# Mutating a minibinder against a CENP-V/GFA domain-containing protein

The target is a CENP-V/GFA domain-containing protein from Sphingomonadales.

Target sequence: MSEAEAAGERRSGGCLCGSVRYETSWPPLLTGVCHCRHCQKQAGTAFSVLVAVPFAALERSGDLTVYEDGSESGNPVMRKFCGKCGSPVFSETPDGMAQGMIFIKAGTLDNPDELEPTVHFWTQSKQNWVTIPQGAVLLEKQ

Starting binder: LFEYLRRYAENGDQEAKRILIEQLEIILKQMAGDFSHPMTPKELREAAIALAELHAKMYREKHQ

The predicted pose of the binder on its target:
């Protein structure tokens, strides 16, 4: 099966209020769980679930508000969220966009039950009560 | 990405495996984001190798 055939599969999502919508190719390049404190605070959750998708495959509409996280680093995380309802929807980095990838906050998918996370980042910062499923690749400080 | 995963998972194509690992390294580096301790090249490669094997196993299970 070629990538062109796989690229024919699409999935959709959006923010809580419906003002921001998107459609993207499926499956994602990678699905990961980030346990860093920035993700915990930005989303008000124990962790953030992210899917990496090709930017060229992403179609999106609606107004996004941007928080530039780490602007002095040269590769800040551009945290894009709906200004009406607060839903975090995308994360972008300049270096990632130069490689043609963008990250979707997977909780905004219309059908998140098909997610298959395979990697966990920043497990050193994981909240103590959270259990990581066996078999996932773990990155403690990254 | 997916073509190299398919070739490795289905046929054991070692050149496809090498390219898949390189592409996963790129994705991992950008998805991790907020580094206080940058991964060494060795740590990044070891994680990418583990992911390549896990994804190939998942692919084979879905496409028996």
């Amino acid at each position: 099966m070629s990538e062109a055939e796989a690229a024919g599969e699409r999935r959709s999502g959006g923010c809580l209020c419906g003002s921001v919508r998107y459609e993207t190719s499926w499956p994602p390049l990678l699905t990961g769980v980030c346990h860093c404190r920035h993700c915990q605070k930005q989303a008000g959750t124990a962790f953030s679930v992210l899917v990496a998708v090709p930017f060229a495959a992403l179609e999106r509409s609606g107004d996004l508000t941007v928080y530039e996280d780490g602007s002095e680093s040269g590769n800040p995380v551009m945290r894009k969220f709906c200004g009406k309802c607060g839903s975090p929807v995308f994360s972008e980095t300049p270096d990632g966009m130069a490689q043609g990838m963008i990250f979707i906050k997977a909780g905004t998918l219309d059908n998140p039950d098909e997610l298959e996370p395979t990697v966990h980042f920043w497990t050193q910062s994981k909240q103590n009560w959270v259990t990581i499923p066996q078999g996932a690749v773990l990155l403690e400080k990254q | 990405l997916f073509e190299y995963l398919r070739r490795y998972a289905e046929n054991g194509d070692q050149e496809a495996k090498r390219i898949l690992i390189e592409q996963l390294e790129i994705i991992l580096k950008q998805m991790a984001g907020d580094f206080s301790h940058p991964m060494t090249p060795k740590e990044l490669r070891e994680a990418a190798i583990a992911l390549a094997e896990l994804h190939a196993k998942m692919y084979r299970e879905k496409h028996q």

All structures and outcomes here are model predictions, and none has been tested experimentally.

## Trial 1: F35T+P38H

Introducing F35T+P38H into the binder raises its predicted affinity. Neither original residue has a steady partner. T35, at the end of helix 2, now meets target C34 and F121 and makes a backbone hydrogen bond to W122, while binder H38 only grazes target Q142. Neither mutation can take sole credit, and both enter the parent sequence.

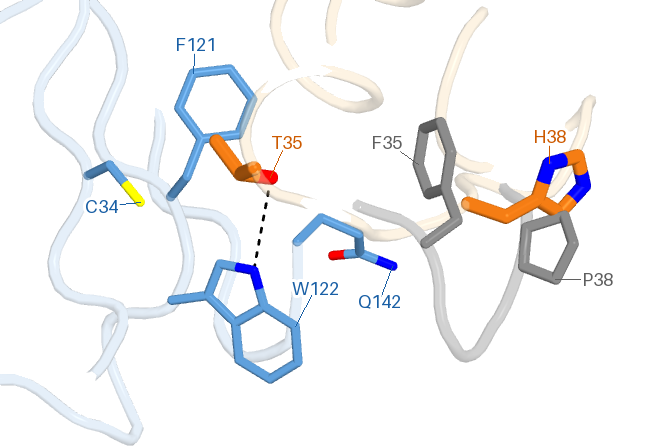
F35T+P38H near target C34, F121, W122 and Q142, with the old binder overlaid on the new pose (old side chains gray, new ones orange, target residues blue). Only one of the repeated predictions is pictured each time, with dashes for its possible hydrogen bonds; the text goes by what most predictions agree on, which may be fewer bonds.

## Trial 2: L1H+L51Q

Versus the parent sequence, L1H+L51Q is predicted to bind worse. H1 touches target L29 just as leucine did. In helix 3, Q51 gains hydrogen bonds to target T118 but loses V137, possibly a poor trade of nonpolar contact for polar bonds. The pair is dropped.

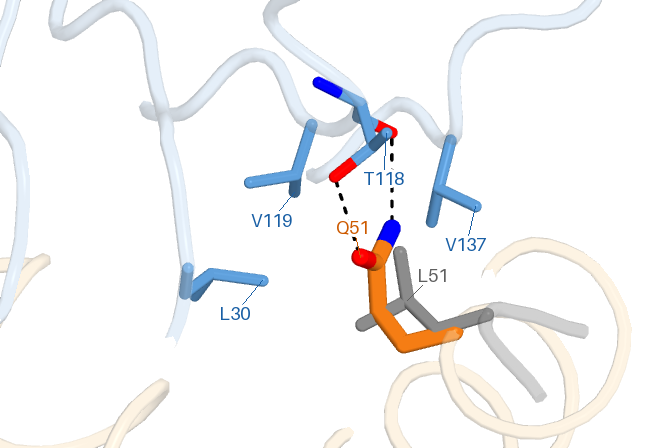
L51Q beside target L30, T118, V119 and V137.

## Trial 3: G33S+M58K

With G33S+M58K on the binder, computed affinity roughly matches that of the parent sequence, which stays in place. Position 33 skims the target with either residue. K58 keeps methionine's contact with target T118 but loses E116, forming no salt bridge despite its positive charge.

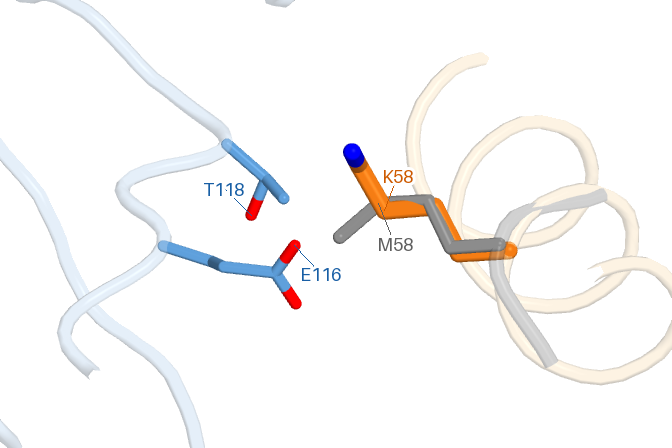
M58K beside target E116 and T118.

## Trial 4: Q23F

According to the prediction, the Q23F variant binds far worse than the parent sequence and is discarded. Q23, in helix 2, has no lasting target contact, and the variant cannot be placed reliably on the target, so contacts do not explain the drop.

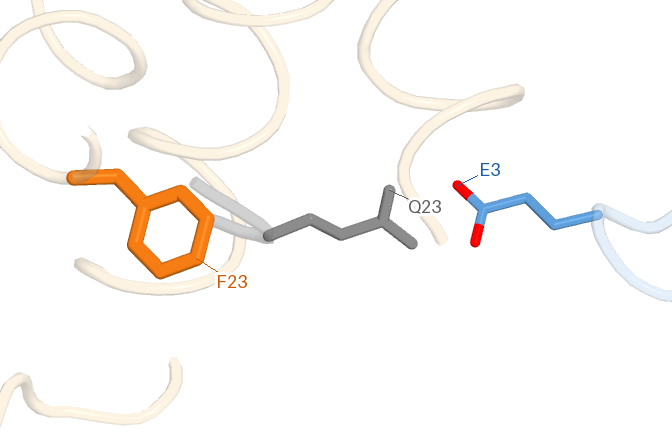
Q23F near target E3, with the variant overlaid on the earlier design's pose.

## Trial 5: I27F

Introducing I27F lowers predicted affinity, so isoleucine stays. Both side chains reach from helix 2 to the hydrophobic target residues L29, L30 and M101. Further along, binder T35 loses target C34 and F121, which suggests that the bulkier ring disturbs how the helix sits.

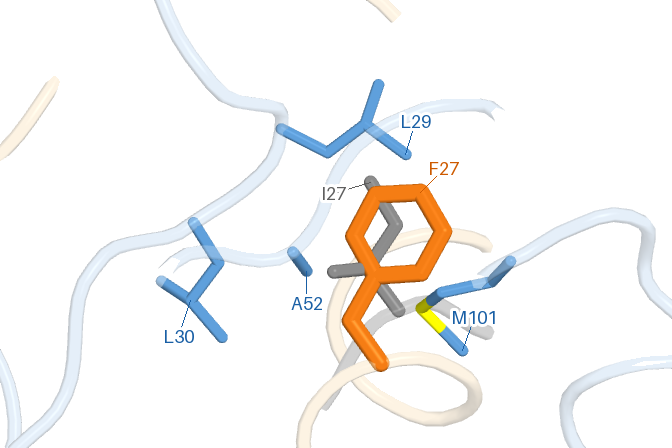
I27F among target L29, L30, A52 and M101.

## Trial 6: L28S+L54I

Compared with the parent sequence, L28S+L54I is expected to bind worse and is not kept. S28 in helix 2 still meets target F121, and I54 in helix 3 still meets target T118, but the binder shifts. Either the lost hydrophobic bulk at 28 or the altered branching at 54 could be responsible.

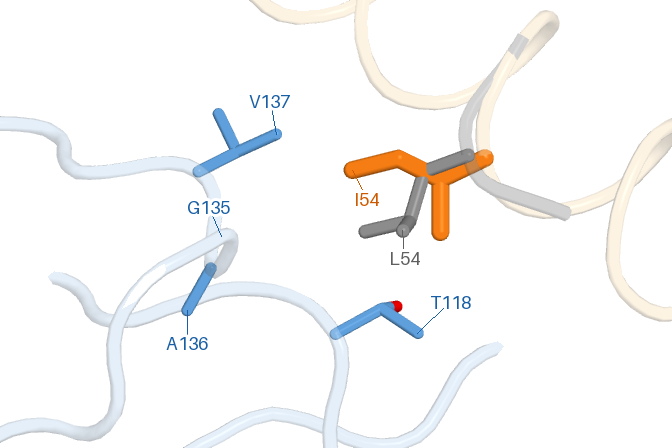
L54I beside target T118, G135, A136 and V137.

## Trial 7: H55N

With H55N, modelled affinity falls below that of the parent sequence. The helix 3 histidine rests against target T118 and hydrogen-bonds to it. Asparagine can also form hydrogen bonds but seems too short here, hardly reaching the threonine. H55 is retained.

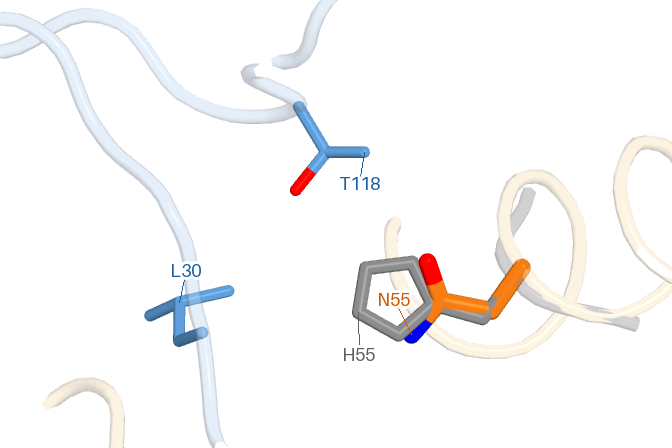
H55N beside target L30 and T118.

## Trial 8: L51Q

The prediction has L51Q alone binding worse than the parent sequence, so leucine remains. Glutamine again hydrogen-bonds to target T118, this time keeping V137 and losing L30. In both Q51 variants the position gives up a hydrophobic partner, and the new bonds apparently do not repay the cost of taking an amide out of water.

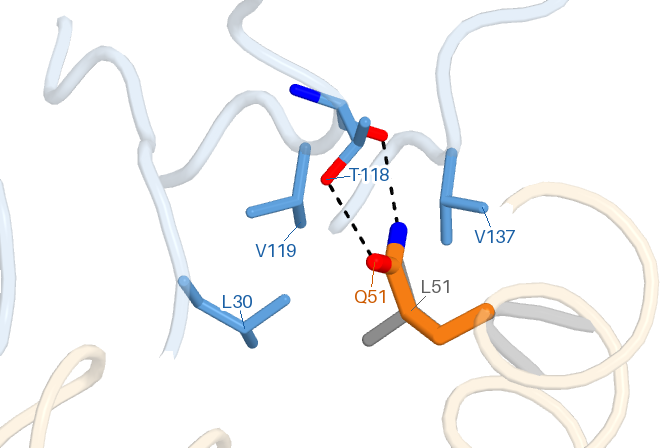
L51Q among target L30, T118, V119 and V137.

## Trial 9: D34A

Introducing D34A raises the binder's predicted affinity. Near the end of helix 2, aspartate hydrogen-bonds to target S91 and lies against T93 and F103. Alanine keeps only F103, while binder H37 gains target F121. Removing a charge beside an aromatic ring may be worth more than the lost bond, and alanine also suits a helix. D34A joins the parent sequence.

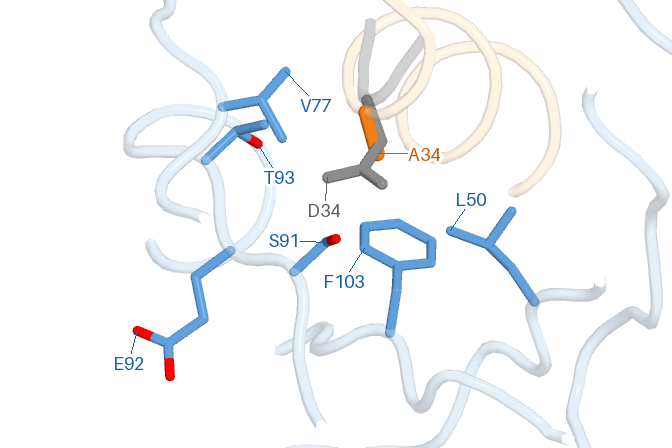
D34A with target residues including S91, T93 and F103.

## Trial 10: T35K+M39L

Versus the parent sequence, T35K+M39L binds worse in the model and is set aside. K35 leans on target W122 but gives up the backbone hydrogen bond to it, along with the C34 and F121 contacts. In the binder's loop, L39 only brushes target L139, where methionine made fuller contact. Either loss could matter.

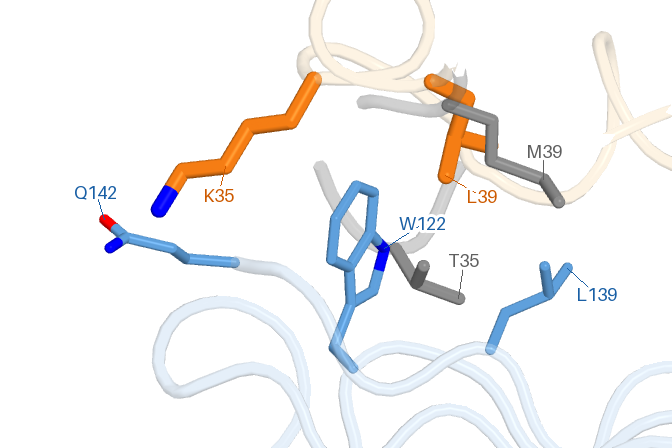
T35K+M39L near target W122, L139 and Q142, with the old binder overlaid on the new pose.

## Trial 11: I27Y+G33S

With I27Y+G33S, computed affinity decreases, and the parent sequence stands. Both positions keep their target neighbors, so contacts offer no explanation. Since G33S appeared in a neutral pair and I27F was unfavorable alone, the aromatic ring at 27 is the likelier cause.

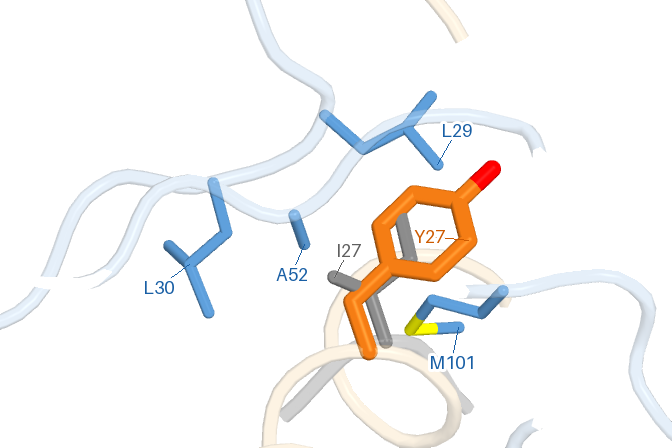
I27Y among target L29, L30, A52 and M101.

## Trial 12: I27L+Q30D

According to the prediction, I27L+Q30D binds worse than the parent sequence. L27 loses target L30. A helical turn away, the shorter D30 loses target D95, Q99 and the hydrogen bond to the G96 backbone, and its charge may be unwelcome near D95. The effects cannot be separated, and neither mutation is kept.

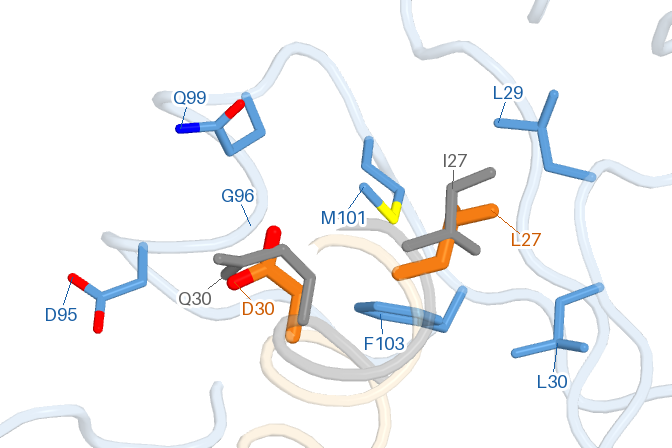
I27L+Q30D with target residues including L30, D95, G96, Q99 and M101.

## Trial 13: T35F+H37L

Introducing T35F+H37L raises predicted affinity, and this variant becomes the parent sequence. F35 gives up the backbone hydrogen bond to target W122 but settles into a pocket of G32, V33, C34, C39, S48, L50 and F121. In the binder's loop, H37 lay along target F121, W122 and L139 to K141; L37 keeps F121 and meets C34, C36 and Q142.

The starting binder also has F35, yet there it finds no steady partner. Filling this largely nonpolar pocket therefore seems to depend on the surrounding changes at binder positions 34, 37 or 38.

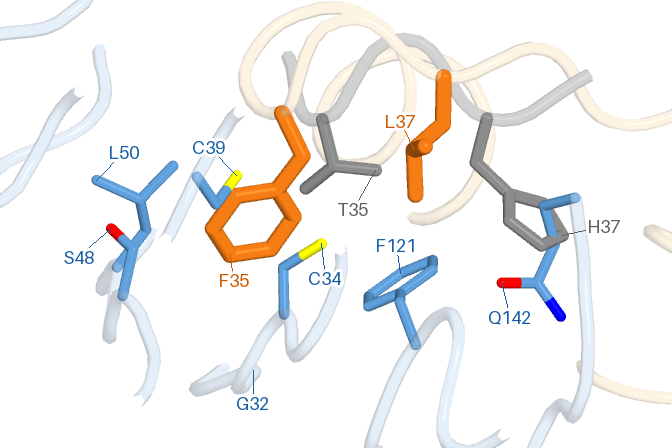
T35F+H37L among target G32, C34, C39, S48, L50, F121 and Q142.

## Trial 14: A50I

Against the parent sequence, A50I is predicted to bind about equally well and is not adopted. Either residue touches only target V137 from helix 3, so the added bulk finds no new partner, while binder L51 loses target V119.

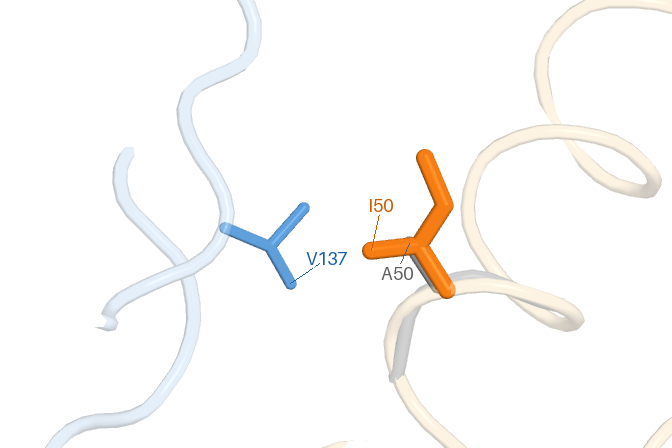
A50I beside target V137.

## Trial 15: L28P+M39R

With L28P+M39R, modelled affinity drops far below that of the parent sequence. P28 loses target V119 and F121, R39 loses target F121 and L139, and the binder moves. Proline probably distorts helix 2, while arginine brings charge to a nonpolar surface. Both may contribute, and both are discarded.

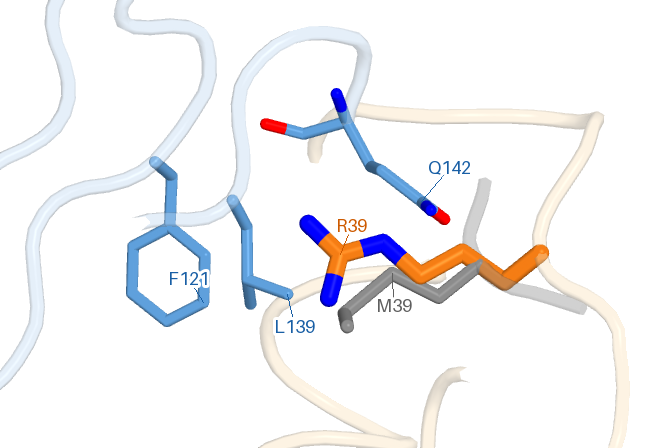
M39R beside target F121, L139 and Q142.

## Trial 16: F2E

In the prediction, the F2E variant binds much like the parent sequence, which is retained. At the start of helix 1, phenylalanine lies against target P27 and L29, whereas glutamate only skims E5 and P27. These contacts may matter little, or a new hydrogen bond from binder E43 to target Q142 may compensate.

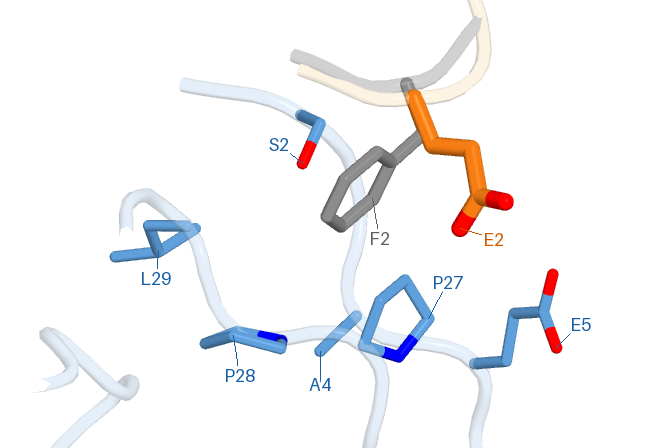
F2E with target residues including E5, P27, P28 and L29.

## Trial 17: I27A+M31S

Introducing I27A+M31S sharply lowers predicted affinity, and the pair is rejected. A27 loses target L29 and M101, keeping L30. Binder M31 spans target L30, T31, G32, L50, F103 and F121, but serine reaches only F121. Shrinking both side chains probably hollows out the hydrophobic center of the interface.

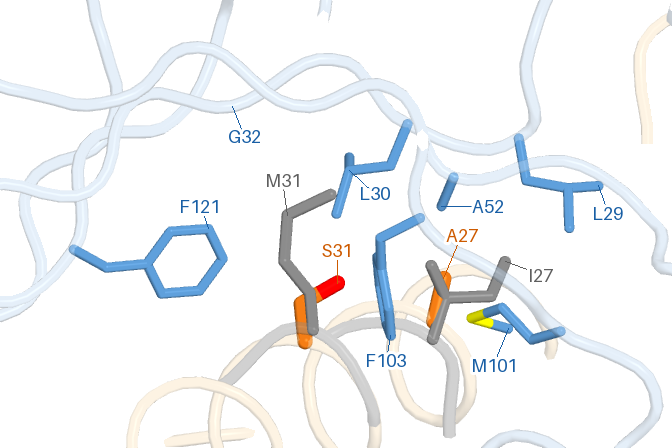
I27A+M31S with target residues including L29, L30, M101, F103 and F121.

## The final design: D34A+H37L+P38H

The best design overall comes from trial 13 and is predicted to bind far better than the start, with a confidently modelled interface. Position 35 ends where it began, as phenylalanine, so the net change is D34A+H37L+P38H.

Final sequence: LFEYLRRYAENGDQEAKRILIEQLEIILKQMAGAFSLHMTPKELREAAIALAELHAKMYREKHQ

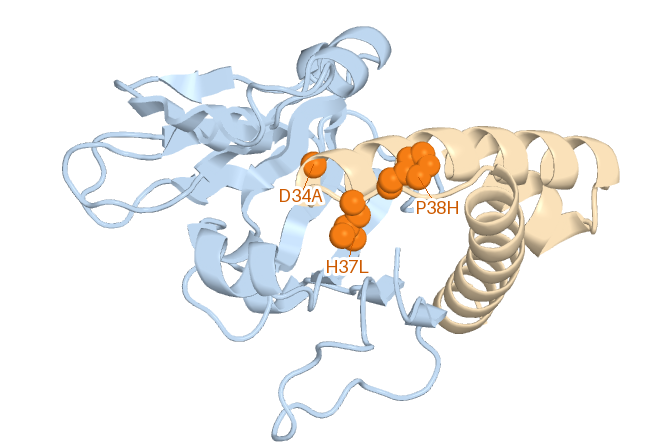
The whole final complex, with the target pale blue, the binder pale orange and side chains that differ from the start as orange spheres.

## What this target wants from a binder

The predictions favor a hydrophobic face on helix 2, with I27, L28 and M31 covering the target surface around L29, L30, M101, F103 and F121. At binder position 27, isoleucine beats phenylalanine, and paired variants carrying tyrosine, leucine or alanine also fall behind. Binder Q30 adds a neutral side chain long enough to hydrogen-bond to the target's G96 backbone.

Where helix 2 meets the loop, the favored combination is a small, uncharged A34, an aromatic F35 and nonpolar L37 and M39, with the role of H38 unresolved. On helix 3, the predictions prefer a hydrophobic L51 and an H55 that reaches target T118. Binder positions 2, 33, 50 and 58 appear more tolerant.

The models disfavor shrinking 27 and 31 together, aspartate at 34, glutamine at 51 and, for unclear reasons, phenylalanine at 23. Paired mutations also caution against serine or proline at 28 and charge at 30, 35 or 39. On this largely nonpolar surface, an extra hydrogen bond is no guarantee of better predicted affinity.